# Variants of a helical minibinder against an arginine repressor

## The starting design and its pose

The starting design is a 93-residue minibinder that lays three helices against the arginine repressor from Bacillota. The target sequence used here may cover only one domain of that protein.

Target: MKQSRHDRILEIIAENEVGTQEELLALLKKSGFNVTQATVSRDIRELRLVKTLSSKGEYIYTAAKSDQNNLSSKLDTLFSESVIKVDYVFNQIIIKCYAGLANAVCAAIDSQHFDGLVGTIAGDDTILLIMRGEPQAHNLYNMFQKKLLRS

Starting design: SESEEERERREEAEEGRELYGRLSARLERAVEGSDEEFLNALVPFVRVLMRDIARDPNSPMGQIAMASIRTVVAESRRHRAYMRRRRAEERSQ

The predicted pose of the binder on its target:
Amino acid sequence: MKQSRHDRILEIIAENEVGTQEELLALLKKSGFNVTQATVSRDIRELRLVKTLSSKGEYIYTAAKSDQNNLSSKLDTLFSESVIKVDYVFNQIIIKCYAGLANAVCAAIDSQHFDGLVGTIAGDDTILLIMRGEPQAHNLYNMFQKKLLRS
Amino acid sequence: SESEEERERREEAEEGRELYGRLSARLERAVEGSDEEFLNALVPFVRVLMRDIARDPNSPMGQIAMASIRTVVAESRRHRAYMRRRRAEERSQ
């Protein structure tokens, strides 16, 4: 319940511009959580939500600004939830994803600029990574395999 | 007249188009930004898409989510690859 509620709060503030605890409470109740404002206030503190200035000039709740570990955690979560398996053949890594998710995973990989990665191709459910050599492929494969096995 | 079930599905479809329109616009604005700016828009967007697909892939919301991940995300990836290539060509001049 608490983890599910926290996940929903994060979804709500990503989907909406939420400026007050009362707004957050109302949206949370609409989602099926019957909670008090005291619970929402505690959740805001535990999730470390902060108010930042929106494009409309209003302060809205957002996730914490110091996000290097948070961004890395988001990438790990995306990978573990979207990828079915990883394998490699010589200097090539093959990643199988759930249907439709290959471009999303590949976009995240492109943004990481992994050492030795020459190029990427994504279909609907399969990603091909071309590495400069087999040692680089083996190293990156091991890193991806760790992310997948920790899911 | 429209049944209760038909009205609920229509309202869900409208809500989905509005939600995914906003999220798509955020991602599109981030396409020309830094890798960090792009990932900050991409990751939450994909997680919302995955949530809605997992709840019911055949619902109006799930259908919109699947379409968005196959089009919007793919287009965003292609645009960033183009920008990276253009920037590399500019540096070689």
């Amino acid at each position: 319940m608490k983890q599910s509620r926290h996940d929903r709060i994060l979804e709500i503030i990503a989907e909406n511009e939420v400026g007050t605890q009362e707004e957050l409470l109302a949206l949370l109740k609409k989602s099926g959580f019957n909670v008090t404002q005291a619970t929402v206030s505690r959740d805001i503190r535990e999730l470390r939500l902060v108010k930042t200035l929106s494009s409309k000039g209003e302060y809205i709740y957002t996730a914490a600004k110091s996000d290097q570990n948070n961004l890395s955690s988001k990438l790990d979560t995306l990978f573990s939830e979207s990828v079915i398996k990883v394998d490699y053949v010589f200097n090539q890594i093959i990643i199988k994803c759930y249907a439709g998710l290959a471009n999303a995973v590949c976009a995240a990989i492109d943004s990481q600029h992994f050492d030795g990665l020459v190029g990427t191709i994504a279909g609907d459910d399969t990603i091909l990574l071309i590495m400069r050599g087999e040692p680089q492929a083996h190293n990156l494969y091991n890193m991806f395999q760790k992310k997948l096995l920790r899911s | 007249s429209e049944s209760e079930e038909e009205r609920e599905r229509r309202e869900e479809a409208e809500e989905g188009r509005e939600l995914y329109g906003r999220l798509s616009a955020r991602l599109e604005r981030a396409v020309e930004g830094s890798d960090e700016e792009f990932l900050n828009a991409l990751v939450p967007f994909v997680r919302v898409l995955m949530r809605d697909i997992a709840r019911d892939p055949n619902s109006p919301m799930g259908q919109i989510a699947m379409a968005s991940i196959r089009t919007v995300v793919a287009e965003s990836r292609r645009h960033r690859a183009y920008m990276r290539r253009r920037r590399a060509e500019e540096r070689s001049q």

Each effect is called from a structure prediction model's assessment of the interface, so structures and outcomes alike are computed, with nothing measured in a lab.

On binder helix 1, Leu19 and Arg22 meet target Glu15, as do Val48 and Arg51 on helix 2. Helix 2 also sets Leu39, Val43, Val46 and Met50 along a helical target surface that includes Leu71, Lys74, Leu78, Glu81 and Ala108. Helix 3 crosses the target around Gly100 to Ala107, with its Arg70 and Arg77 forming salt bridges to target Asp124 and Asp110, respectively.

Each round edits the incumbent, the best design so far, and is judged against it.

## Helix 3 beside target Asp124

Round 1 makes the edit R70E, and the variant is a much poorer predicted binder. In the incumbent, binder Arg70 rests against target Gly100 and pairs with target Asp124. Glutamate would put a negative charge beside that aspartate, so repulsion is a plausible cause. The variant has no reliable pose in which to check this, and it is dropped.

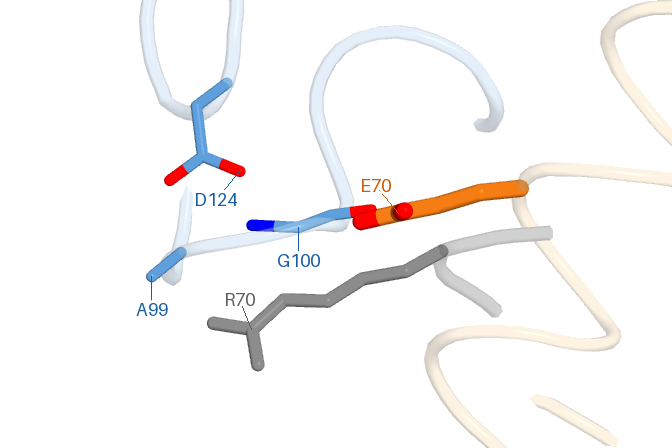
R70E beside target Ala99, Gly100 and Asp124, with the old side chain in gray, the new one in orange and target residues in blue. These views use one predicted model apiece and draw its polar contacts as dashes; the discussion ignores those that don't recur across predictions.

Round 2 tries R70T, which is predicted to impair binding. Threonine is short and neutral and cannot replace the salt bridge to target Asp124. It also brings no opposing charge, which may be why it costs less than glutamate, though this pose too is uncertain. The starting design remains the incumbent.

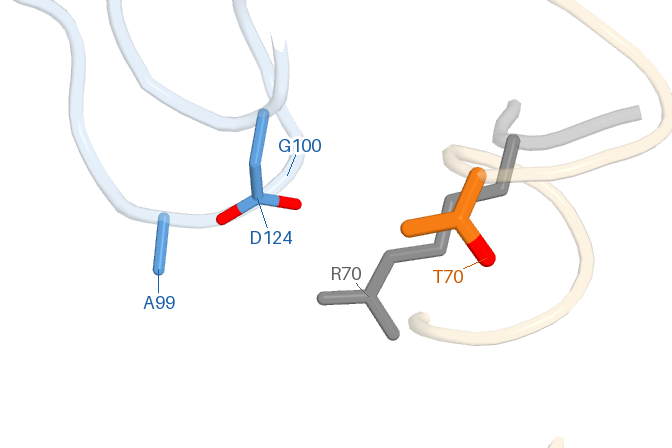
R70T, shown with target Ala99, Gly100 and Asp124.

## Helix 2 along target Leu71 to Leu75

In round 3, the N40S variant is predicted to bind far more weakly. Binder Asn40 only grazes target Leu71, and the serine variant cannot be placed with confidence. So light a contact does not explain so large a loss. Asn40 stays.

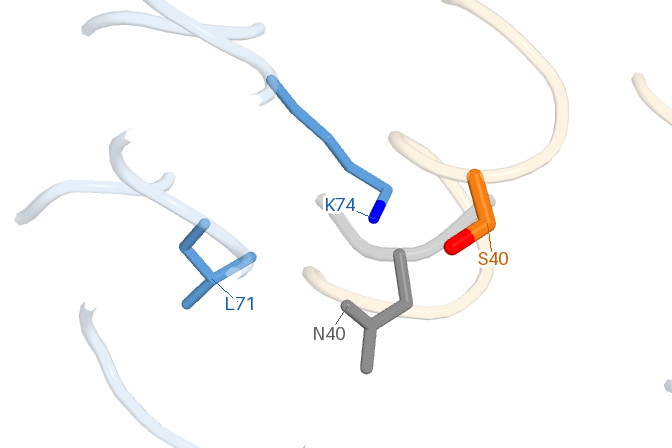
N40S near target Leu71 and Lys74.

Round 4 introduces L39F and gives a poorer predicted binder. Binder Leu39 nestles among target Leu71, Leu75, Ala108 and Ser111. Phenylalanine keeps the hydrophobic character, but its rigid ring may be too bulky for that space. No dependable pose emerges to confirm crowding, and the edit is set aside.

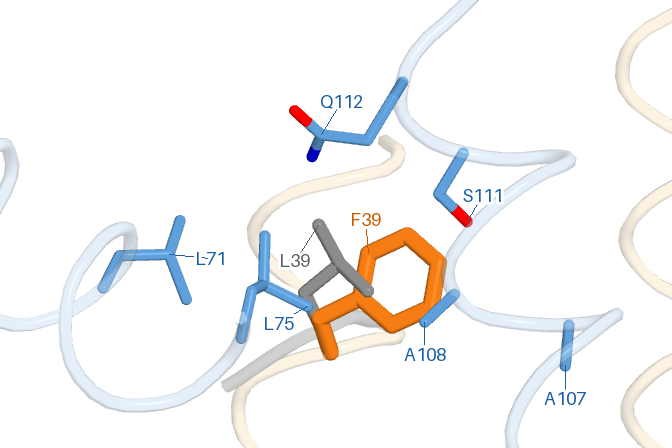
L39F laid onto the incumbent's pose, among target Leu71, Leu75, Ala108 and Ser111.

Round 5, V43D, is predicted to impair binding severely. Binder Val43 lies against target Lys74, while the variant's placement is unresolved. An aspartate might seem a natural partner for lysine, but much of a lysine side chain is hydrocarbon. The edit probably trades nonpolar packing for a charge that is costly to shield from water. The incumbent is unchanged.

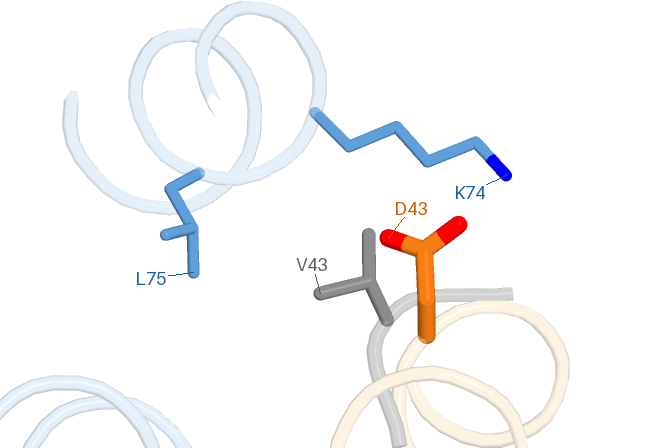
V43D laid onto the incumbent's pose, next to target Lys74 and Leu75.

## Helix 2 opposite target Glu15

Round 6 tests V48S, and the result is a much better predicted binder. Binder Val48 presses against target Glu15, whereas serine only brushes it in this structure. A smaller, polar side chain plausibly suits the carboxylate and lets the binder settle differently.

Contacts do shift elsewhere. Binder Asn40 gains a hydrogen bond to target Lys74, binder Ser76 meets target Asn103, and binder Val73 moves from target Ala104 to Gly100. Binder Arg70 loses both its contact with target Gly100 and its salt bridge to Asp124, so that pairing appears dispensable in this arrangement. V48S is carried forward in the new incumbent.

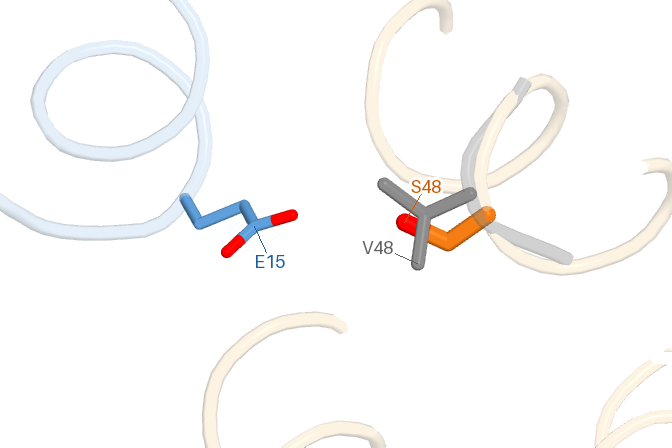
V48S beside target Glu15, with the old binder laid onto the new pose.

## Around the rim of the interface

In round 7, Q63R leaves predicted binding about the same. Binder position 63, on helix 3, makes no persistent target contact as either glutamine or arginine. Both are polar side chains suited to solvent, which fits the lack of effect. The edit is not kept.

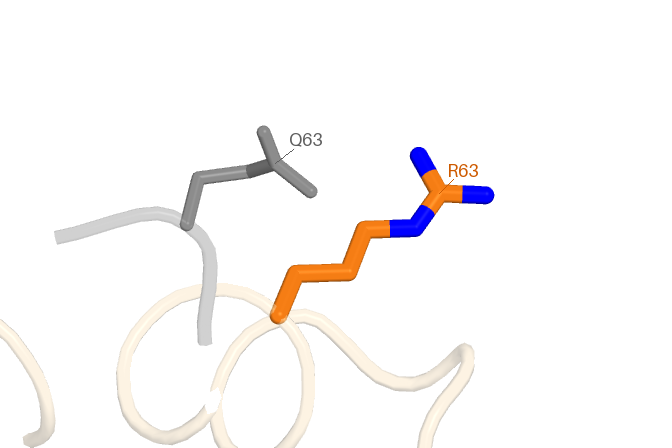
Q63R, with no target residue near enough to be drawn.

Round 8 places R29W on helix 1, and this variant is predicted to bind much more weakly. In the incumbent, binder Arg29 forms a salt bridge with target Glu17. Tryptophan removes the positive charge and brings a large aromatic ring to a polar site. Either could matter, and without a trustworthy pose the two cannot be separated. Arg29 is retained.

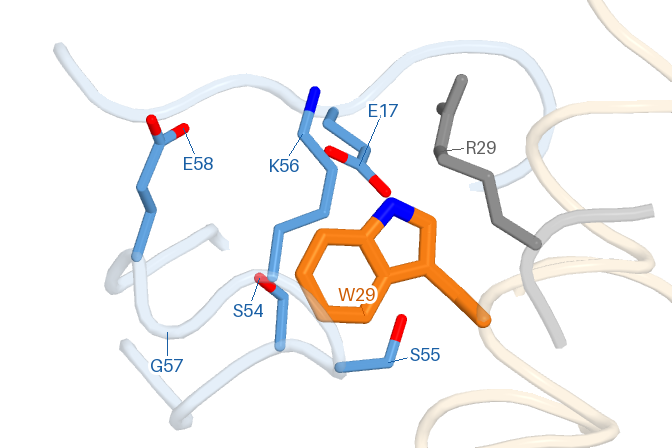
R29W laid onto the incumbent's pose, with target Glu17 and Ser54 through Glu58.

Round 9 makes the edit A54R on helix 2, which is predicted to improve binding. Binder Ala54 has no lasting contact with the target. Arginine reaches target Glu81, forming a salt bridge with its side chain and a hydrogen bond to its backbone. Binder Met50 also gains packing against target Leu101, and binder Ile69 against target Tyr98. The long, positive side chain probably anchors this end of the helix. A54R joins V48S in the incumbent.

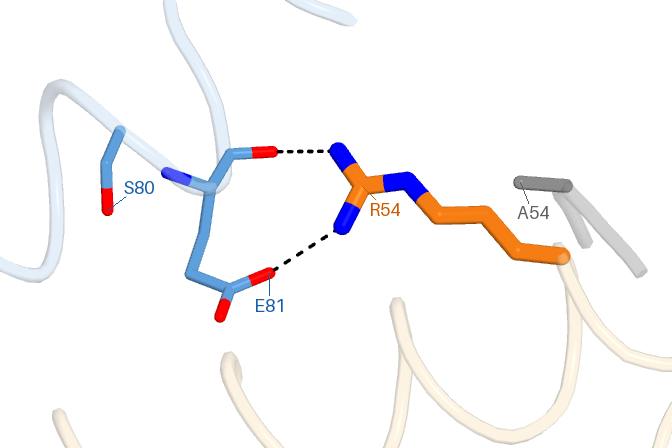
A54R with target Ser80 and Glu81.

## Leucines on helices 1 and 2

Round 10 tries L23P on helix 1 and yields a far poorer predicted binder. Binder Leu23 lightly touches target Glu15, and proline holds no steady contact. Target Glu15 also loses its packing with binder Leu19, its backbone hydrogen bond from binder Arg22, and the hydrogen bond that binder Ser48 makes in the current incumbent. Helix 3 regains some starting contacts, including the salt bridge from binder Arg70 to target Asp124. Proline lacks the backbone NH that a helix relies on, so distortion of helix 1 is a likely cause. The edit is dropped.

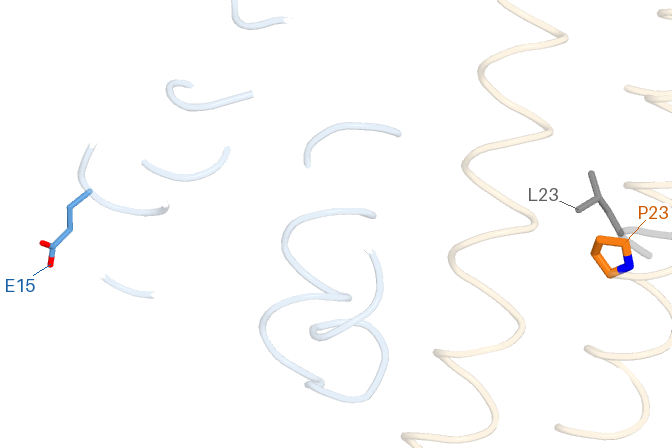
L23P near target Glu15.

In round 11, L39Y on helix 2 is predicted to impair binding greatly. Binder Leu39 now sits against target Lys74 and Ala108, while tyrosine contacts target Leu71, Leu75, Leu78 and Ala108. Its neighbors give way: binder Asp35, Leu42 and Val43 lose their packing with target Ser111, Ala104 and Leu78, respectively. Together with L39F, this suggests that an aromatic ring here props the helix away from the surface. Leu39 stays.

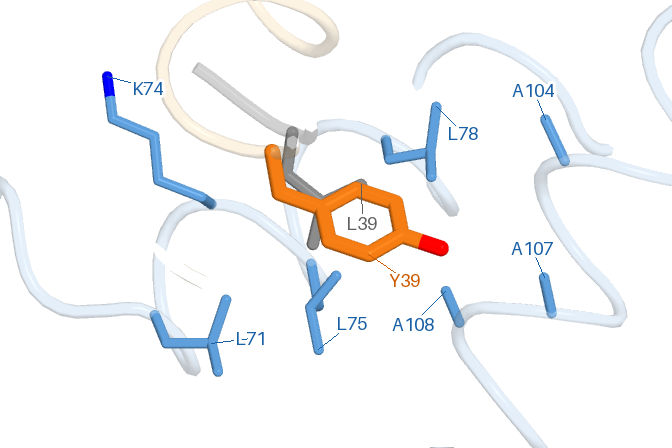
L39Y among target Leu71, Lys74, Leu75, Leu78, Ala104 and Ala108.

Round 12 tests L23F, and predicted binding is essentially unchanged. Phenylalanine gives up the leucine's faint contact with target Glu15, and the hydrogen bond from binder Ser48 to that residue goes too. Proline loses these as well, which supports reading its penalty as a backbone effect. The incumbent keeps Leu23.

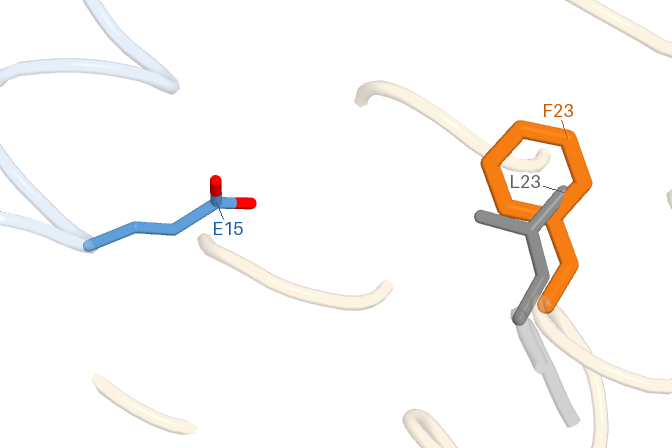
L23F near target Glu15.

## Helix 2 facing the target's N-terminal helix

Round 13 introduces R51N, and the variant is predicted to bind about as tightly as the incumbent. Binder Arg51 forms salt bridges with target Glu11 and Glu15 but also lies close to the like charge of target Arg8. Asparagine makes no stable contact. Binder Leu19 and Arg22 also let go of target Glu15, and binder Pro44 of target Ala14. Relief of repulsion may offset the lost attraction, or these contacts may simply contribute little. The edit is not carried forward.

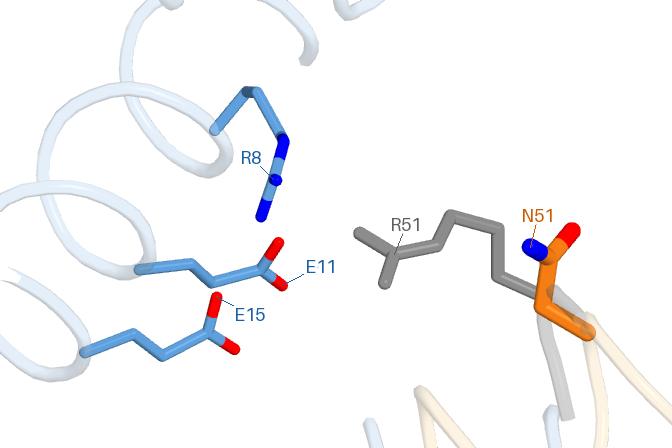
R51N with target Arg8, Glu11 and Glu15.

## Helix 3 over target Leu101 to Ala107

Round 14, V72T, gives a poorer predicted binder. Binder Val72 skims target Leu101 and Ala104, and threonine keeps neither contact. Binder Ile53 and Ile69 come away from target Tyr98, and binder Val43 from target Thr77. In exchange, binder Asp35 and Leu39 reach target Leu71, and Asp35 hydrogen-bonds to target His113. Threonine has nearly the shape of valine, so the likely trouble is a hydroxyl replacing a methyl in nonpolar surroundings. Val72 remains.

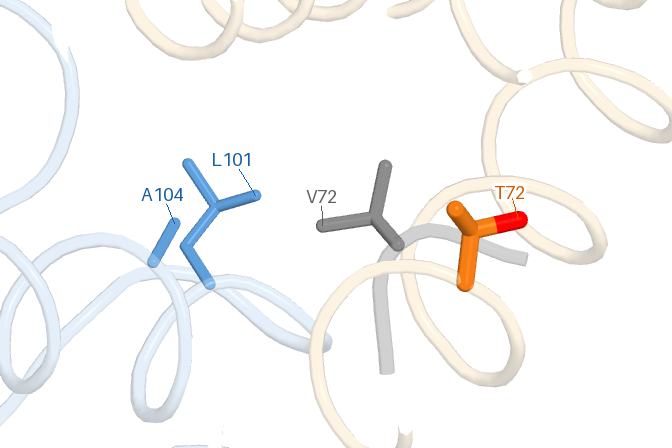
V72T beside target Leu101 and Ala104.

In round 15, the S76Q variant is predicted to bind far more weakly. Binder Ser76 fits against target Asn103 and Ala104, while glutamine touches only Asn103. Binder Arg77 and Arg80 lose their packing with target Asn103 and Cys106, respectively, and the salt bridge from binder Arg51 to target Glu11 disappears. The helices probably approach too closely here for the longer side chain. The incumbent stands.

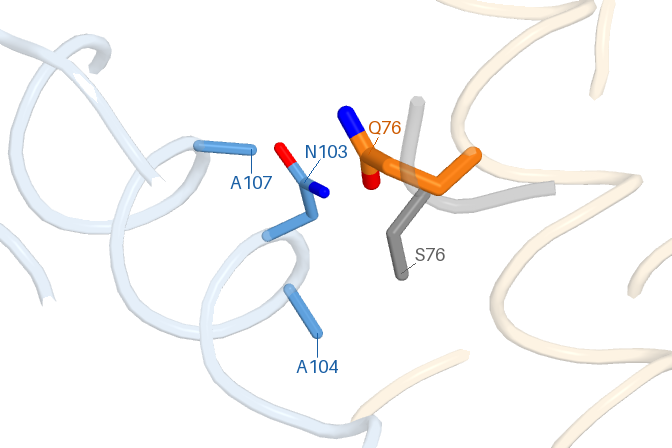
S76Q with target Asn103, Ala104 and Ala107.

## The whole interface

The best design of the series is V48S+A54R, a much better predicted binder than the start, with a confidently modelled interface.

Its sequence: SESEEERERREEAEEGRELYGRLSARLERAVEGSDEEFLNALVPFVRSLMRDIRRDPNSPMGQIAMASIRTVVAESRRHRAYMRRRRAEERSQ

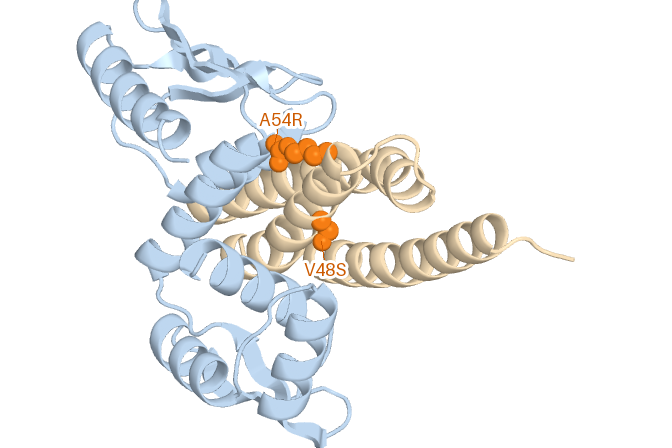
The whole final complex, with the target in pale blue, the binder in pale orange and the V48S+A54R side chains as orange spheres.

## What this target wants from a binder

The predictions favor a nonpolar strip on binder helix 2, where Leu39, Leu42, Val43, Val46 and Met50 cover the target surface around Lys74, Leu78, Leu101, Ala104 and Ala108. Leucine is preferred to an aromatic ring at binder position 39, and valine to aspartate at 43. On helix 3, they favor nonpolar valine at 72 and a small residue at 76, close against target Asn103 and Ala104.

Around this core, the favored side chains complement the target's charges. Serine at binder position 48, facing target Glu15, brings the largest predicted gain, and arginine at 54 adds to it by reaching target Glu81. Binder Arg29 and Asn40 each fare much better than the one replacement tried, although the reasons are less certain. Binder Arg47, paired with target Glu11 and Glu81, and binder Arg80, paired with target Asp110, belong to the modelled interface but are untested.

A salt bridge alone does not show that a position matters. Binder Arg51 can become asparagine with little predicted effect, and Arg70 is favored in the starting pose but leaves the interface in the best design. Binder position 63 tolerates arginine, and 23 tolerates phenylalanine. The predictions chiefly disfavor extra bulk where the helices fit closely, polar groups at the nonpolar positions 43 and 72, an acid facing target Asp124, and proline within helix 1.